Q: A phenylalanine flanked by acidic residues sits in a loop at this site on UPF0102 protein EYP82_06260, from Aquificota. The target sequence is: MNKRKIGIQKENLAVNYLKNKGYKIIKQNFYTKYGEIDIIAKNKDTLVFIEVRSKSYNKFGTPEETINKTKQRKIINTAKIFLKNYNLDFEEIRFDVIAIFEENINHIENAFHLE
A 94-residue helical minibinder faces it, starting as: GADEELDRVFETIKRHLKAEDPDLMNIALQLVREGQVYASGGASTELAKKRLKEIKELLEELNRKEGNAKELLEQWEEVYEEVEEVEKERKAAQ

Computed backbone of the complex, before any changes:
Amino acid sequence: MNKRKIGIQKENLAVNYLKNKGYKIIKQNFYTKYGEIDIIAKNKDTLVFIEVRSKSYNKFGTPEETINKTKQRKIINTAKIFLKNYNLDFEEIRFDVIAIFEENINHIENAFHLE
Amino acid sequence: GADEELDRVFETIKRHLKAEDPDLMNIALQLVREGQVYASGGASTELAKKRLKEIKELLEELNRKEGNAKELLEQWEEVYEEVEEVEKERKAAQ
């Protein structure tokens, strides 16, 4: 099975979930030489950069929902490029993770921070 | 106009910097946005430099208190250099 095709299916689930929650989708699959962002959306006055992933589990069998620091840095740097090239009307910026197992969605708001 | 837009982003940055638990990631990205508003519009170079210098003072104060604003100061430097580069381009085009 093509991993890219599975990723597209999960991304579509995330987009539908976000639309049903009232988000406006701004951009999907924003690529730069520094990284990529799966979904860029706006919720009221908040611009939201969203990583879509499969759920993973730690050694205790509980869900692991964090993004490693290297990936976080790539997403943040890609968001900087987006902001340099797009002027949108918003007040706040947020980074979220949408973790998907089969069709079950876990939406983690404010999932990572700059140190 | 463009100056008012610059000031709105500046006020957002200032609000975050003065918060009890500043959102450093939000601040870094709003700094990038401040530079973009200046570069893409007709905002005053004098205003942009003034606002960035005000932000720098707040960043330096935060860094003295917490020691966690070094990356923000690096981002600030990038934005300030972009403002100066655009200023030079505007003067050369006159």
């Amino acid at each position: 099975m093509n991993k890219r095709k599975i990723g597209i299916q999960k991304e579509n689930l995330a987009v539908n979930y976000l639309k049903n929650k009232g988000y406006k989708i701004i951009k999907q699959n924003f690529y730069t030489k520094y990284g990529e962002i799966d979904i860029i959306a706006k919720n009221k006055d908040t611009l939201v950069f969203i990583e879509v992933r499969s759920k993973s589990y730690n050694k205790f069998g509980t869900p692991e929902e964090t993004i490693n620091k290297t990936k976080q840095r790539k997403i943040i740097n890609t968001a900087k490029i987006f902001l340099k090239n797009y002027n949108l009307d918003f007040e706040e910026i947020r980074f979220d993770v949408i973790a998907i197992f089969e069709e079950n969605i876990n939406h983690i708001e404010n999932a990572f921070h700059l140190e | 106009g463009a100056d008012e837009e610059l000031d709105r982003v500046f006020e957002t940055i200032k609000r975050h910097l003065k918060a009890e638990d500043p959102d450093l990631m939000n601040i870094a990205l709003q700094l990038v946005r401040e530079g973009q508003v200046y570069a893409s519009g007709g905002a005053s170079t004098e205003l942009a430099k003034k606002r960035l210098k005000e932000i720098k003072e707040l960043l330096e104060e935060l860094n003295r208190k917490e020691g966690n604003a070094k990356e923000l100061l690096e981002q600030w430097e990038e934005v300030y250099e972009e403002v100066e580069e655009v200023e030079k381009e505007r003067k050369a085009a006159q």
How are the mutants judged?

A: Structures and outcomes alike are computed, with each edit's effect inferred from the predicted interface rather than measured. Every mutant is compared with the incumbent, the best design so far.

Q: Binder R33, on helix 2, lies against that phenylalanine, target F90, and hydrogen-bonds to the backbone of L88 and F90. What does R33->L do?

A: It comes out far behind in the prediction, with no reliable pose. Leucine cannot supply those hydrogen bonds, which probably anchor the loop.

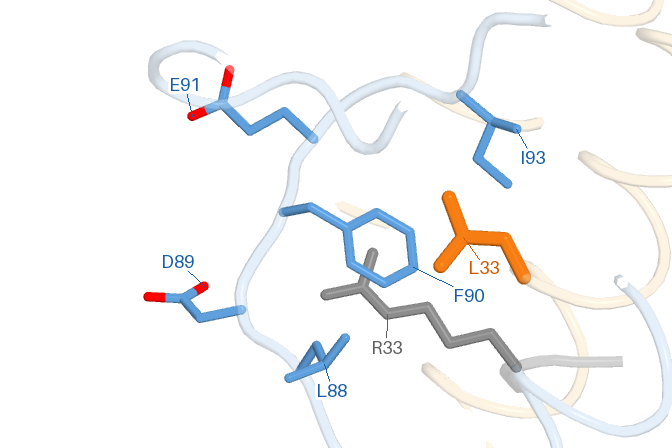
R33->L near target L88, D89 and F90, with the old side chain gray, the new one orange and target residues blue. In every panel, a dashed line is a polar contact in that particular model; the description keeps to bonds found in a majority of the models.

Q: Binder E5, on helix 1, hydrogen-bonds to target N87. What about E5->N?

A: The mutant is predicted to bind more weakly. Its placement is uncertain, but asparagine may be too short to reach N87.

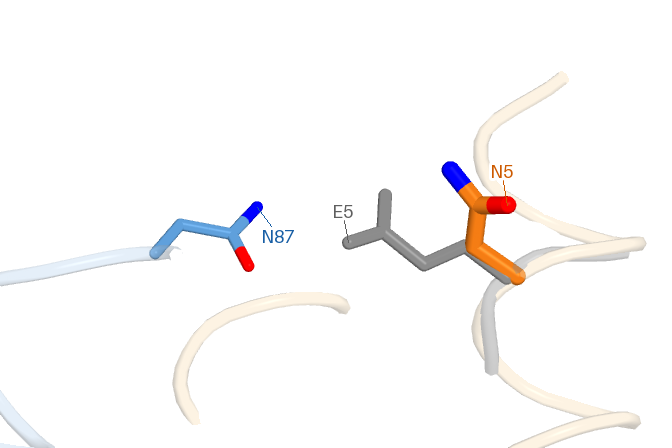
E5->N near target N87, overlaid on the incumbent's pose.

Q: Binder M25, on helix 2, nestles among target I76, F95, F112, H113 and L114. And M25->Y?

A: That is expected to hurt, and no dependable pose emerges. A rigid ring may fit poorly where flexible methionine can adapt.

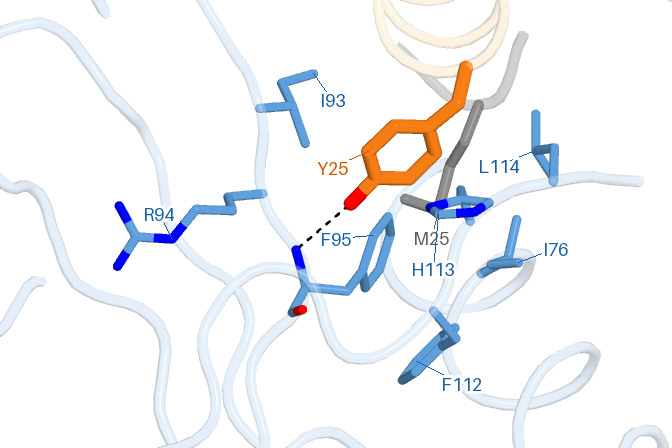
M25->Y among target I76, F95, F112, H113 and L114.

Q: What if R33->A replaces the binder arginine that holds the target's L88 and F90?

A: Affinity is expected to fall sharply, again without a trustworthy pose. Both leucine and alanine lack arginine's reach and hydrogen-bond donors, so these probably matter.

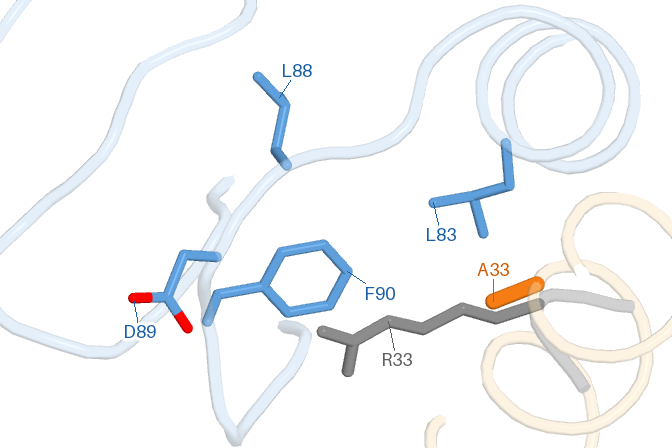
R33->A near target L88, D89 and F90, overlaid on the incumbent's pose.

Q: Binder N26, on helix 2, hydrogen-bonds to target E92 and the backbone of I93. How does N26->S fare?

A: It comes out behind in the prediction, with its position unresolved. In this setting, the shorter serine may be unable to keep both bonds.

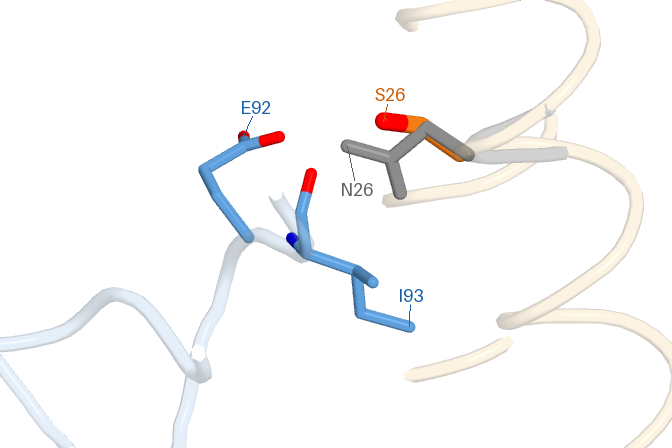
N26->S near target E92 and I93, overlaid on the incumbent's pose.

Q: Binder L29, on helix 2, sits against target A79, K80, L83, I93 and F95. What happens with L29->F?

A: Tighter binding is predicted, and this becomes the incumbent. The ring keeps those neighbors and adds target I76 and F90, probably filling the hydrophobic hollow between helix and strand better. Polar contacts shift too: binder R15 and H16 release target E92, H16 finds the backbone of E91, and binder E5 loses target N87.

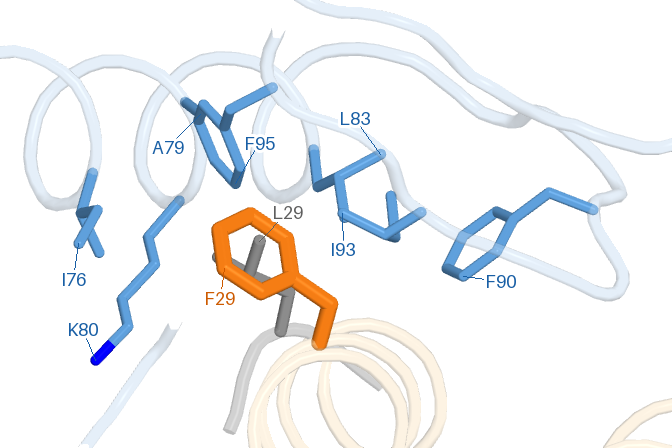
L29->F among target I76, L83, F90, I93 and F95.

Q: Next door, binder A28 only grazes target L114. What about A28->P?

A: It is expected to hurt badly, and no convincing complex forms. Proline lacks the backbone NH a helix needs, so it likely distorts helix 2.

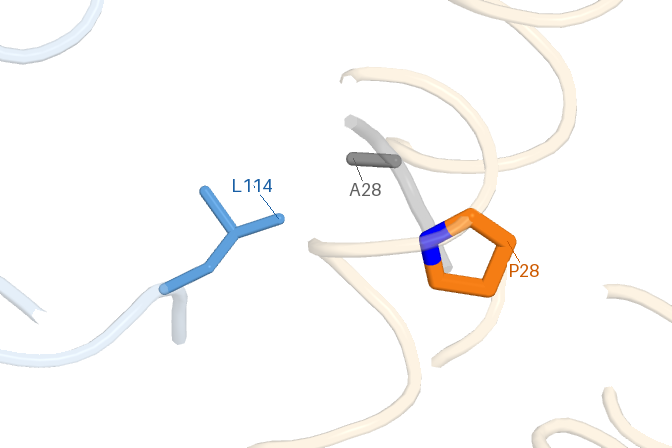
A28->P near target L114, overlaid on the incumbent's pose.

Q: Binder E5 now sits near target D89, another negative charge. And E5->K?

A: The prediction is about level, so the incumbent stays. Lysine removes the like-charge pairing and hydrogen-bonds to target N87, but binder R15, H16 and N26 lose polar contacts with target E91. Gains and losses may cancel.

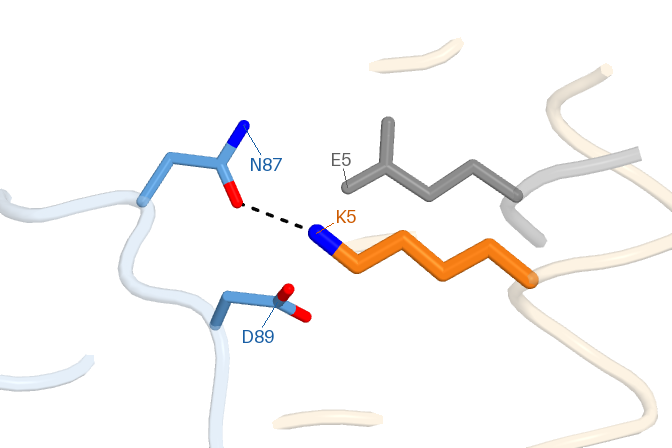
E5->K near target N87 and D89.

Q: With F29 in place, binder N26 hydrogen-bonds to the backbone of target E91 and rests against E92. What does N26->S do here?

A: It comes out far ahead in the prediction and joins F29 in the incumbent. Serine hydrogen-bonds to the backbone of target I93, and binder M25 regains target F112. The same edit was unfavorable alongside L29, so the larger ring may seat the helix in a way that suits a shorter side chain.

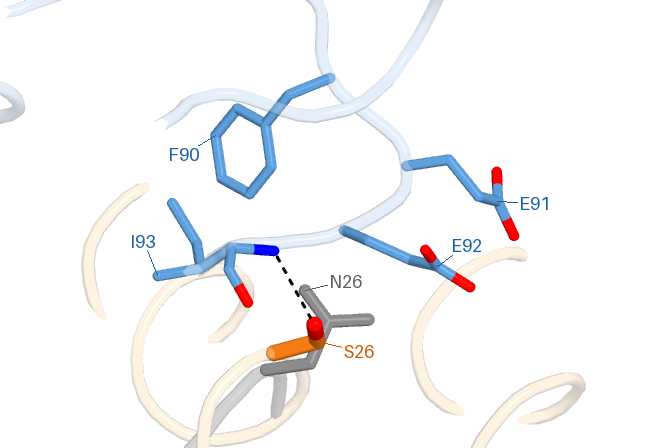
N26->S near target E91, E92 and I93.

Q: Binder Q36, farther along helix 2, leans on target K84. What about Q36->R?

A: Much weaker binding is predicted. Arginine keeps K84 and adds target Y86 and N87, while binder M25 loses target F112. A positive charge beside the lysine may be unfavorable despite the extra contacts.

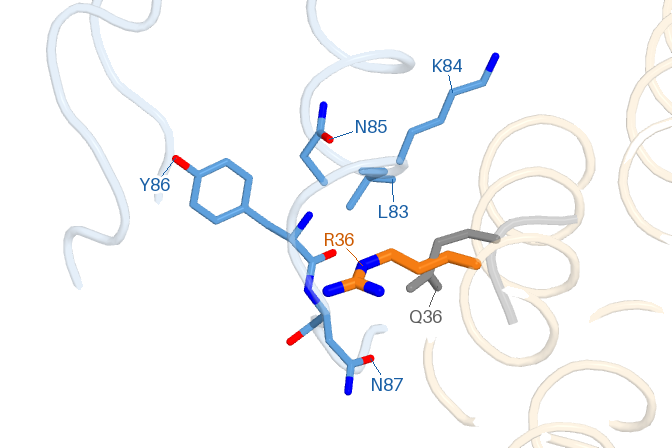
Q36->R near target K84, Y86 and N87.

Q: Binder M25 now touches target I76, I93, F95, F112, H113 and L114. How does M25->W fare?

A: The edit is expected to reduce affinity greatly. Tryptophan hydrogen-bonds to the backbone of target F112 but loses I93, and the salt bridge from binder E71 to target R73 disappears. Its bulk may push the partners out of position.

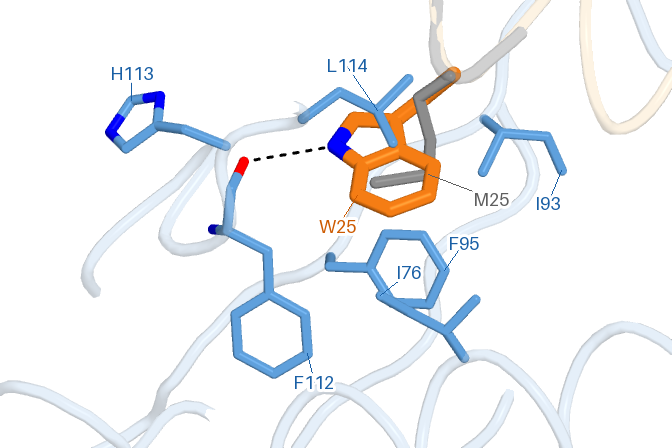
M25->W among target I76, I93, F95 and F112.

Q: And M25->L, in that same pocket?

A: This mutant is predicted to bind more weakly. Leucine retains only target F95, H113 and L114. Taken with the aromatic mutants, that suggests the pocket suits a long, unbranched, flexible side chain.

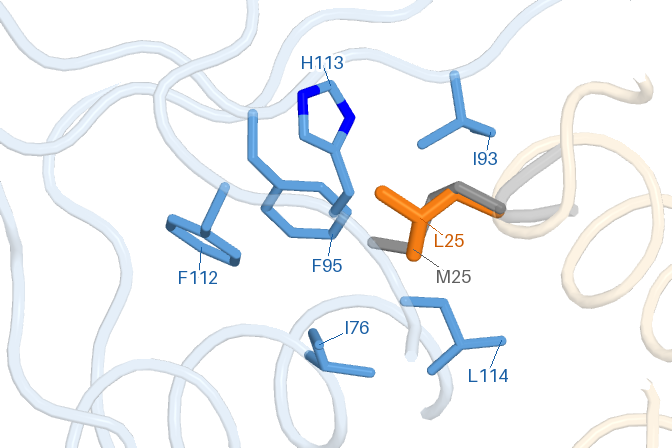
M25->L among target I76, F95, H113 and L114.

Q: Binder E71, on helix 4, forms a salt bridge with target R73. What does E71->Y do?

A: It falls far behind in the prediction, with no settled pose. Tyrosine gives up the negative charge, which probably helps secure this edge of the interface.

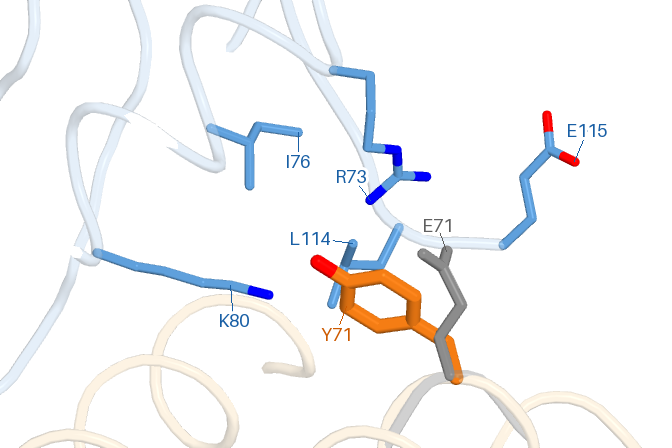
E71->Y near target R73 and L114, overlaid on the incumbent's pose.

Q: Binder Q30, on helix 2, touches target F90 and hydrogen-bonds to its backbone. What about Q30->L?

A: It is expected to enhance affinity and is carried forward with S26 and F29. Leucine gives up the bond but stays against F90, where a nonpolar neighbor may suit the ring better. Binder T12 also meets target E91, S26 meets target E92, and Q36 bonds to the backbone of target Y86.

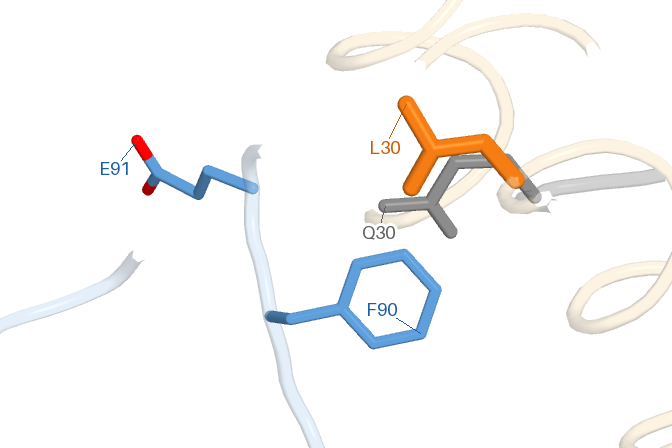
Q30->L near target F90 and E91.

Q: Binder L72, on helix 4, just brushes target L114. And L72->A?

A: Predicted binding is essentially unchanged, and the incumbent keeps its leucine. Alanine makes no lasting target contact, while binder L24 and V32 lose target L114 and K80, respectively. Position 72 seems peripheral to the interface.

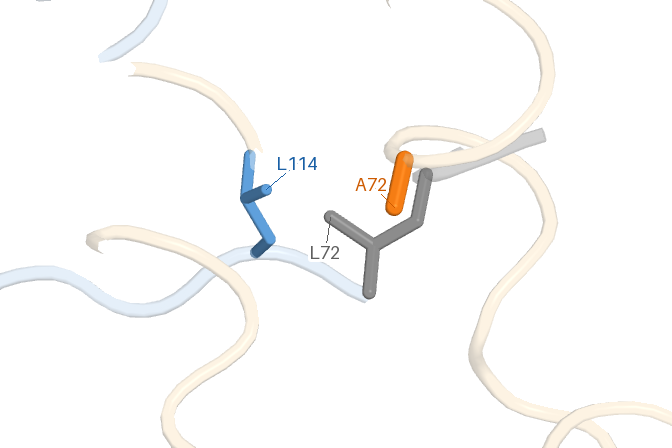
L72->A near target L114.

Q: Binder F29 is surrounded by target I76, A79, K80, L83, F90, I93 and F95. What happens with F29->I?

A: A large loss of affinity is predicted, with no credible pose. Isoleucine probably underfills the hollow, as leucine seems to, and its branching near the backbone suits a helix less well.

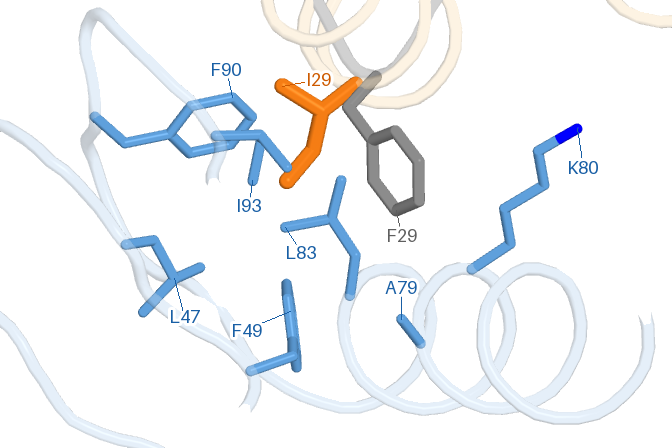
F29->I near target A79, L83, F90 and I93, overlaid on the incumbent's pose.

Q: Which design comes out best overall?

A: The one carrying N26->S/L29->F/Q30->L, which is predicted to bind far more tightly than the start and has a confidently modelled interface. Its sequence is: GADEELDRVFETIKRHLKAEDPDLMSIAFLLVREGQVYASGGASTELAKKRLKEIKELLEELNRKEGNAKELLEQWEEVYEEVEEVEKERKAAQ

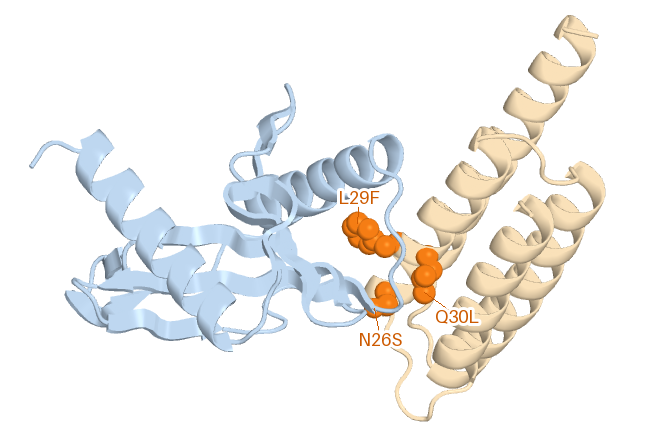
The final complex, with the target pale blue, the binder pale orange and the side chains that differ from the start as orange spheres.

Q: What does this target want from a binder?

A: The predictions favor an intact helix 2 carrying most of the interface. Phenylalanine at binder position 29 fills the hollow lined by target I76, L83, F90, I93 and F95, and methionine at 25 reaches toward target F112 and L114. Serine at 26 bonds to the backbone of target I93, but is favored only with F29 present. Leucine at 30 and arginine at 33 both meet target F90, with the arginine also engaging target N87 and D89 in the final model. On helix 4, glutamate at 71 pairs with target R73.

The predictions disfavor aromatics or leucine at binder position 25, proline at 28, smaller aliphatic residues at 29, leucine or alanine at 33, arginine at 36 and tyrosine at 71. Position 72 tolerates alanine, and position 5 tolerates lysine, though asparagine there is expected to hurt the starting design.